User: The target is the bacterial UPF0102 protein DIW17_09350: MQDDRKSLGKWGEEQSCSFLEADGYRILRRNYKCRIGEIDIIARKGEQLVFVEVKTRRTASYGRPGEAVNYRKQAKLTGTALYFLNDTGWKDVSCRFDVLEVKAQSDGTFLINHIEDAFQAATGKYYY
The starting design is a 91-residue minibinder: PPREYPIEVLPRGRRQLAAILRANDADEIERAFETILRATQAYLQIIGVRRPERLAILQDLRDGGALAARVYATEERVYIYGVARLPAWPP

This is the structural model for those sequences.
């Protein structure tokens, strides 16, 4: 039986956390939610906070992953990250926004592609 | 047939794989790792490595977990620098 989209998404998130941990990241939060929006994974590598969007796809294409996070999503992720920083008292911390793409491939394997610095934080201020 | 990338398992990956083999069904792990090597080659041959790439290839195991190899690919050669056994999810 093929997994439905929600099951694959949850599996993809778990594998993404394991992938990041194996690469020296410490997972701080999973599925962080606030009134601004959601962030799939908030992690730390060294002194840097990394906000991660996980994208999962069932239809495997062997082409390079190229899906960009659109501007509206970037703004929402940025606002949610700022809310997190304020809520948790982080100051003077380097932040980064990453994408992890999880693909089910036609040969039955799964690919995780880690796109570091997928976008820069939107300029300006987000007040809520 | 397009270029074949030489694949080298680095010492850390070899040690990790050995530990996983000792703690699990070795035949299943060996087959999963062979599948991962073939999938790595197939993927890289299709996309053509133009700049250094980091990725992971995962193969399901019978208990619902996965064997994962961490791959660093360059235009000239490919390194497996880590191997992990991931638990079944959801637990």
């Amino acid at each position: 039986m093929q997994d439905d989209r929600k099951s694959l998404g949850k599996w993809g998130e778990e594998q993404s956390c394991s992938f990041l941990e194996a690469d020296g990241y410490r997972i701080l939060r999973r599925n962080y939610k606030c009134r601004i929006g959601e962030i799939d994974i908030i992690a730390r590598k060294g002194e840097q906070l990394v906000f991660v969007e996980v994208k999962t796809r069932r239809t495997a294409s062997y082409g390079r992953p190229g899906e960009a996070v659109n501007y509206r999503k970037q703004a929402k992720l940025t606002g949610t990250a700022l809310y997190f920083l304020n809520d948790t008292g982080w100051k003077d911390v380097s932040c980064r926004f990453d994408v992890l793409e999880v693909k089910a491939q036609s040969d039955g394997t799964f690919l995780i592609n880690h796109i570091e610095d997928a976008f820069q934080a939107a300029t300006g201020k987000y007040y809520y | 047939p397009p270029r074949e990338y030489p694949i080298e398992v680095l010492p850390r990956g070899r040690r990790q794989l050995a530990a996983i083999l000792r703690a699990n069904d070795a035949d299943e792990i060996e087959r999963a790792f062979e599948t991962i090597l073939r999938a790595t080659q197939a993927y890289l041959q299709i996309i053509g490595v133009r700049r250094p790439e980091r990725l992971a290839i995962l193969q399901d195991l019978r208990d619902g977990g996965a064997l994962a190899a961490r791959v660093y690919a360059t235009e000239e050669r490919v390194y497996i620098y880590g191997v992990a056994r991931l638990p079944a999810w959801p637990p």
How does it sit?

Expert: The structures and binding effects here, however plausible, are computed rather than measured. The binder's second strand pairs with a target strand, with backbone hydrogen bonds from Ala56 to target Ile112 and from Leu58 to target Phe110. Binder Tyr43 and Leu55 rest against target Leu111, while binder Arg70, Leu86 and Trp89 line a target helix. Salt bridges join binder Glu53 to target Arg64 and binder Arg70 to target Asp23. This design is the first reference, on which swaps are made until a variant beats it.

User: Are V49N and L58F together expected to increase affinity?

Expert: No, little change is expected, so the reference stays. Phe58 keeps leucine's contacts and adds packing against target Trp11 and Phe110, while Asn49 gives up a faint touch on target Arg64. Other contacts come and go, with no net benefit.

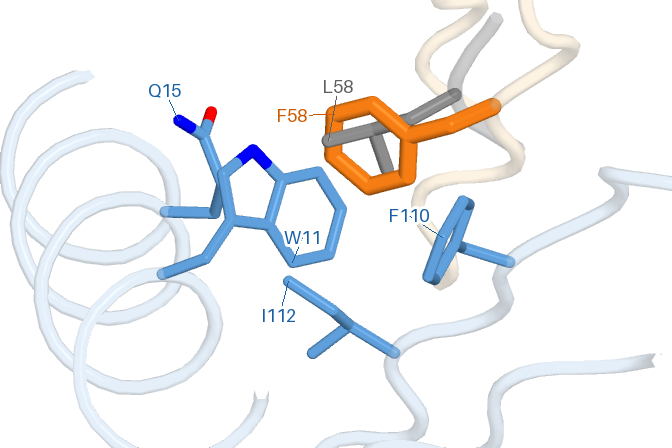
L58F beside target Trp11, Gln15, Phe110 and Ile112, with the old side chain gray, the new one orange and target residues blue. These views use one predicted model apiece and draw its polar contacts as dashes; the description keeps to bonds found in a majority of the models.

User: What would you expect A56L to do to binding, if anything?

Expert: Probably weaken it. Ala56 lies against target Phe19, and with leucine the binder cannot be placed reliably. The paired strands may leave too little room for a larger side chain.

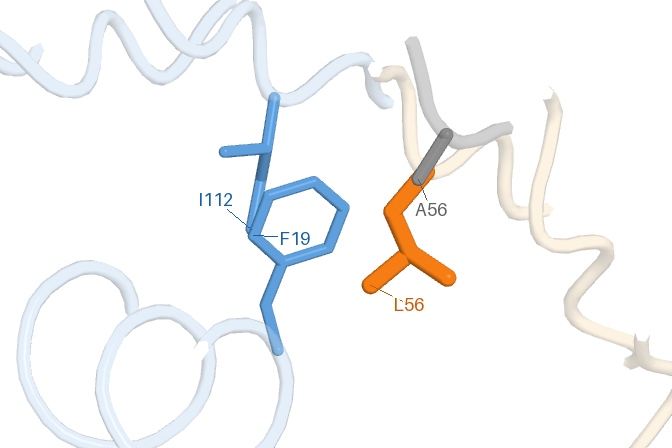
A56L beside target Phe19 and Ile112.

User: Do L58R and W89Y weaken binding?

Expert: Yes, they are predicted to. In the reference, Leu58 contacts target Gln15 and Ile112, and Trp89, in a loop, contacts target Lys10 and Glu14. The variant has no dependable pose. A charge beside the nonpolar Ile112 could be costly, but neither swap is isolated.

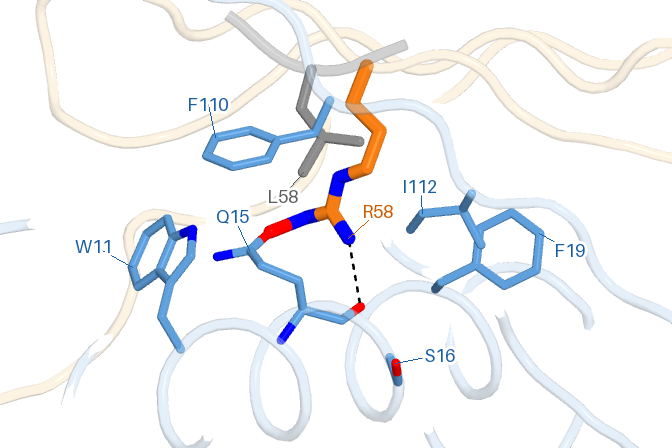
L58R beside target Trp11, Gln15, Phe19, Phe110 and Ile112.

User: Do L58Q and W89N strengthen binding?

Expert: No, predicted binding gets weaker, and the placement is again uncertain. Both swaps trade hydrophobic packing surface for polar amides, and either could be responsible.

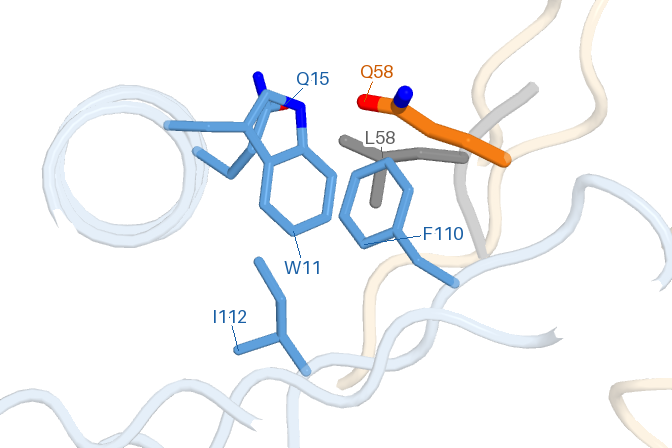
L58Q beside target Trp11, Gln15, Phe110 and Ile112.

User: State how L55F alters the interaction.

Expert: The modelled interaction is enhanced, and this variant becomes the reference. Like leucine, Phe55 sits against target Leu111, but its broad ring plausibly covers that side chain better. Elsewhere, binder Leu86 gains target Phe19, and binder Trp89 reaches target Cys17 while losing its hydrogen bond to Glu14.

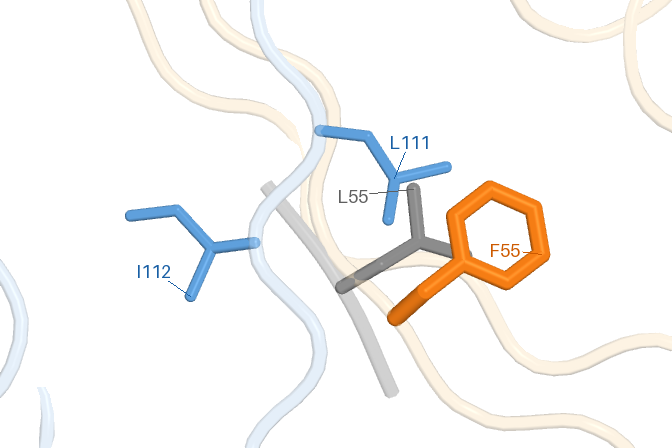
L55F beside target Leu111 and Ile112.

User: Are A42F and R51M expected to increase affinity?

Expert: No, essentially no change is expected, and neither is kept. In the second helix, Ala42 contacts target Tyr62, whereas Phe42 only grazes target Ser106. Met51 removes a loop's positive charge from near target Arg64. Lost packing and eased repulsion may cancel, or both may matter little.

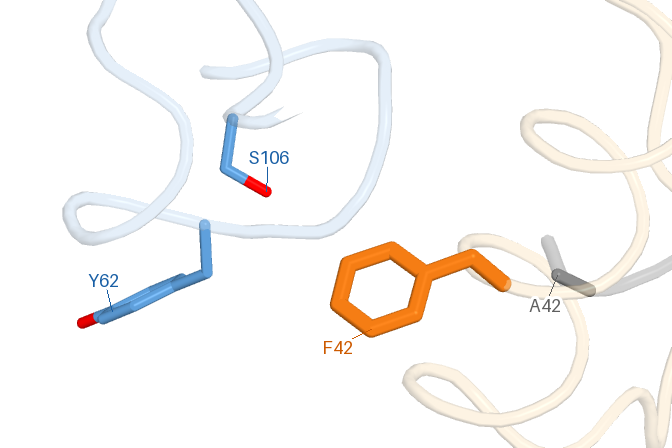
A42F beside target Tyr62 and Ser106.

User: What would you expect from W89Y alone?

Expert: Probably nothing, so tryptophan stays. Tyrosine meets the same target residues, Glu14, Cys17 and Arg30. This points to L58R as the likelier problem in the earlier pair, although the reference has since changed.

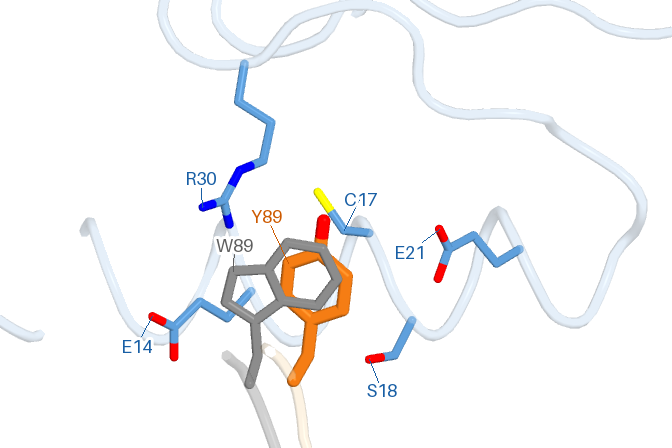
W89Y beside target Glu14, Cys17 and Arg30.

User: Does Q59S weaken binding?

Expert: Yes, in the prediction it does. Gln59, on the pairing strand, brushes target Gly108 and Thr109, and the shorter serine brushes only Thr109. Such faint contacts hardly explain the loss.

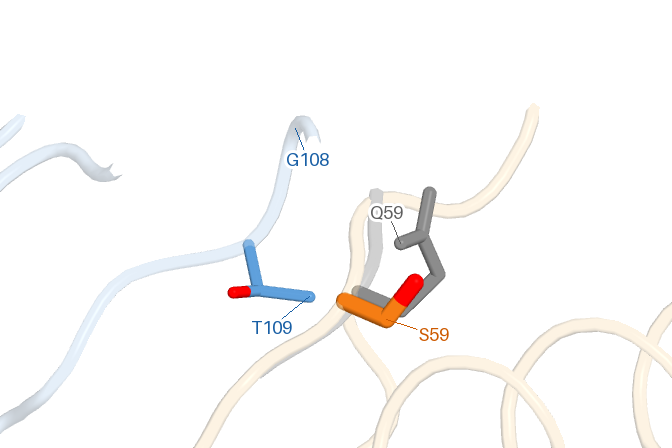
Q59S beside target Gly108 and Thr109.

User: Do E53D and A56M strengthen binding?

Expert: No, computed binding gets far weaker. Asp53 keeps the salt bridge to target Arg64, and Met56 keeps alanine's contacts while adding packing on target Ile112. However, binder Leu86 leaves target Phe19, and binder Trp89 shifts from target Cys17 to Lys10. Crowding at 56 would agree with A56L, though the shorter acid may contribute.

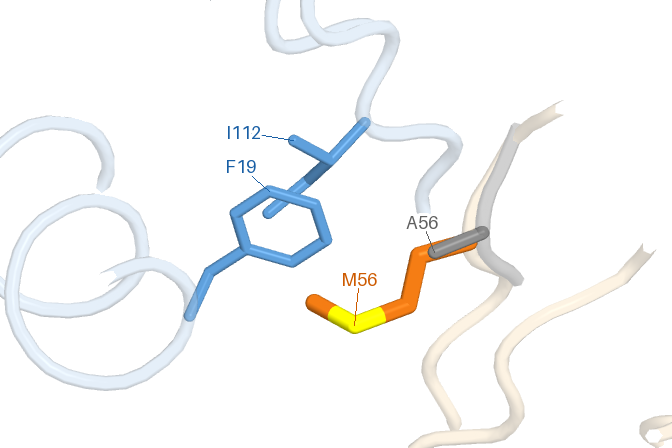
A56M beside target Phe19 and Ile112.

User: State how I47W alters the interaction.

Expert: It leaves the predicted interaction about as strong, and is not kept. At the end of the second helix, Ile47 leans on target Arg64, while tryptophan meets target Gly63 instead. Binder Glu53 loses its salt bridge, which suggests that bridge is dispensable.

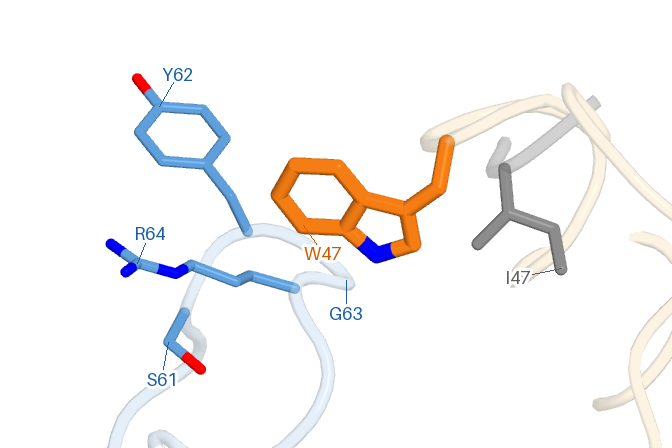
I47W beside target Ser61, Tyr62, Gly63 and Arg64.

User: Are T35F and R70T expected to increase affinity?

Expert: No, a large decrease is expected. Thr35, in the second helix, only skims target Thr109, while Arg70, on the third strand, covers target Phe19 and pairs with Asp23. No trustworthy pose emerges for the variant. Threonine may be too short to cover Phe19, or the new ring at 35 may not fit.

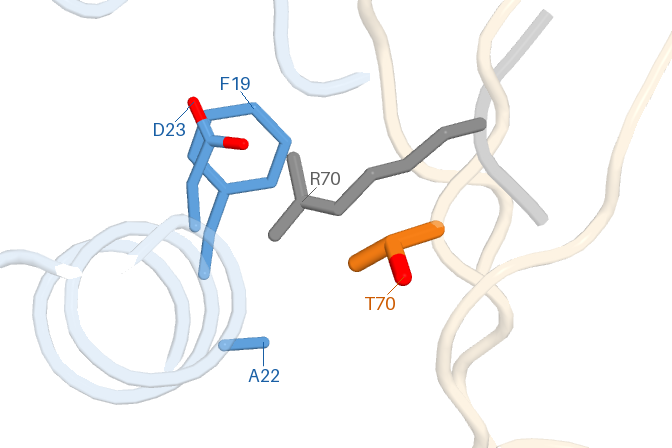
R70T beside target Phe19, Ala22 and Asp23.

User: What would you expect A42L with A56L to do?

Expert: Probably weaken binding greatly. The alanines nestle against target Tyr62 and Phe19 respectively, and with both enlarged the binder finds no convincing position. This fits a tight space at 56, though the share due to A42L is unknown.

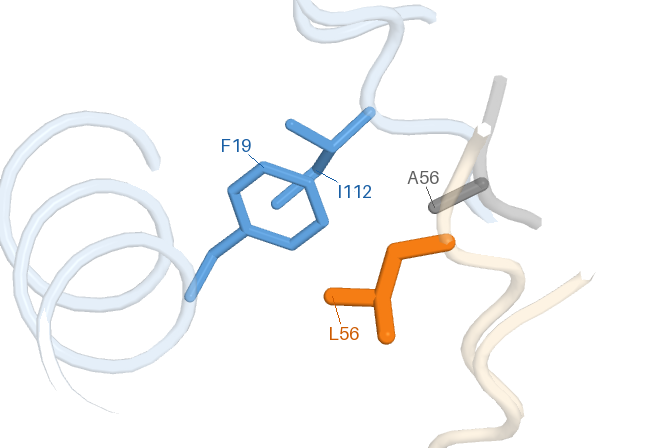
A56L beside target Phe19 and Ile112.

User: Do I46R and A88P weaken binding?

Expert: No, they are predicted to strengthen it, and both join L55F in the reference. The contacts do not show why. Position 46, in the second helix, trades packing on target Tyr62 for a like charge near target Lys103, and binder Glu53 loses its salt bridge. Pro88 just reaches target Ser18, where alanine has no lasting contact. Proline might stiffen the loop carrying binder Trp89, but neither swap can be credited alone.

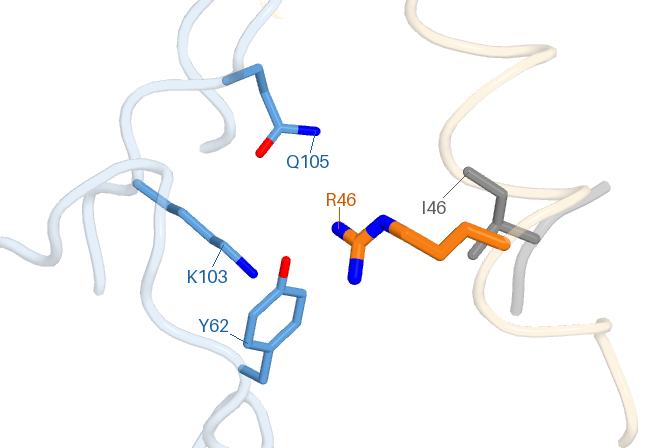
I46R beside target Tyr62, Lys103 and Gln105.

User: Do F55M and L58V strengthen binding?

Expert: No, modelled binding gets much weaker. Met55 still meets target Leu111, and Val58 keeps its backbone bond and its contact with target Ile112. Farther off, binder Leu86, Pro87 and Trp89 lose contacts with target Phe19, Ser18 and Cys17. The smaller side chains may fill the interface less well and shift the binder against that helix.

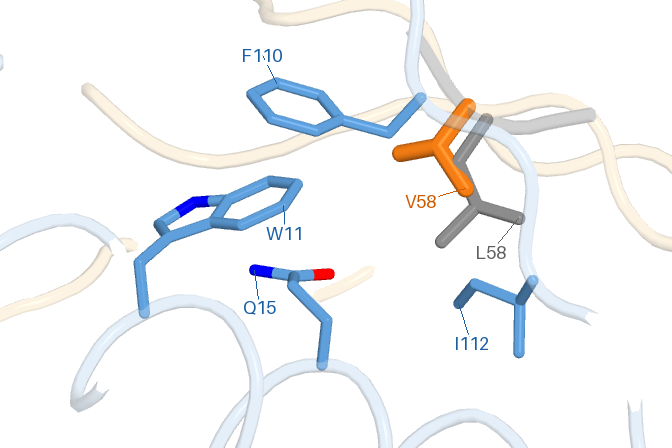
L58V beside target Trp11, Gln15, Phe110 and Ile112.

User: State how A66S with R70L alters the interaction.

Expert: The computed interaction is enhanced, and both swaps enter the reference. Ser66, like alanine, only grazes target Gln15. Leu70 gives up the salt bridge but lies across target Phe19, Ala22 and Asp23. New hydrogen bonds link binder Arg12 to the backbone of target Ala22, and the backbones of binder Arg54 and target His114. Nonpolar coverage at 70 may matter more than charge, although Ser66 could contribute.

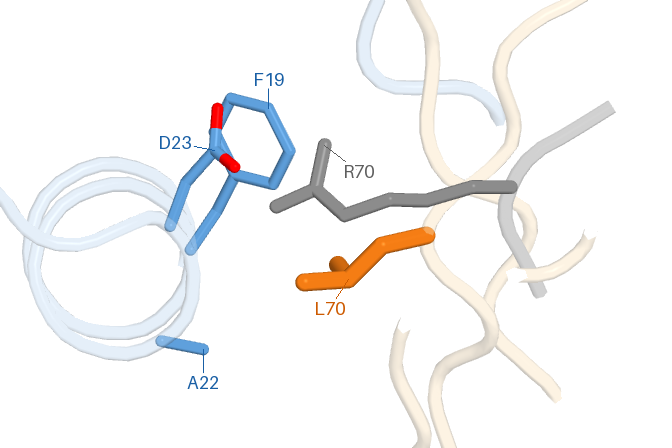
R70L beside target Phe19, Ala22 and Asp23.

User: Are E30R and W89F expected to increase affinity?

Expert: No, a decrease is expected. Binder position 30, in the second helix, makes no stable target contact with either charge. Phe89 meets target Lys10, Trp11 and Glu14, just as tryptophan does, so the contacts leave the loss unexplained. Phenylalanine lacks the polar group that tryptophan and tyrosine each carry, but the charge reversal could equally be responsible.

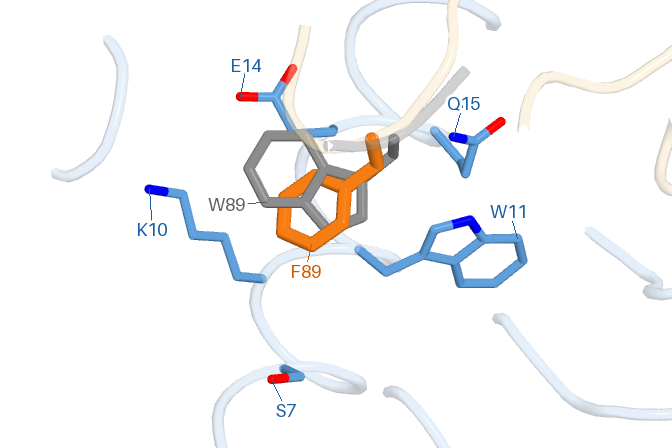
W89F beside target Lys10, Trp11 and Glu14.

User: Which design is best overall?

Expert: The one carrying I46R, L55F, A66S, R70L and A88P. It has a confidently modelled interface and is predicted to bind far better than the start.
Its sequence is: PPREYPIEVLPRGRRQLAAILRANDADEIERAFETILRATQAYLQRIGVRRPERFAILQDLRDGGSLAALVYATEERVYIYGVARLPPWPP

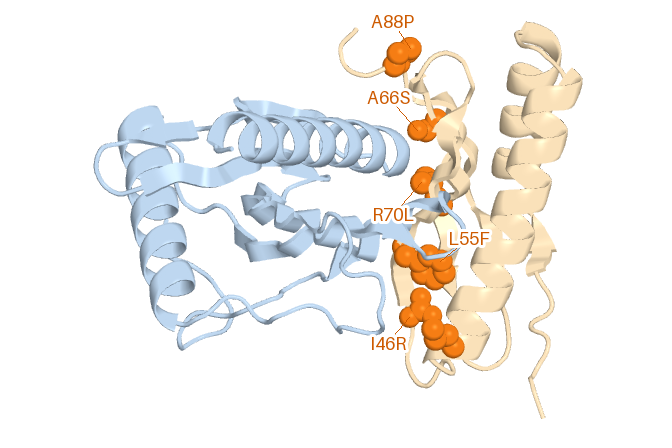
The whole final complex, with the target pale blue, the binder pale orange and side chains that differ from the start as orange spheres.

User: What does this target want from a binder?

Expert: The predictions favor a strand that pairs with the target backbone at Phe110, Ile112 and His114. Along that binder strand, they favor phenylalanine at 55 over target Leu111, a small alanine at 56 against target Phe19, leucine or phenylalanine at 58 beside target Ile112, and glutamine over serine at 59. Facing the target helix, they favor tryptophan or tyrosine at binder position 89 and leucine at 70. Leu70 is supported only together with Ser66, as Arg46 is with Pro88.

They argue against bulk at 56 and, less certainly because those swaps come paired, against polar or smaller residues at 58 and threonine at 70. Neither starting salt bridge survives in the best design, so backbone pairing and well-fitted nonpolar packing appear to carry this interface.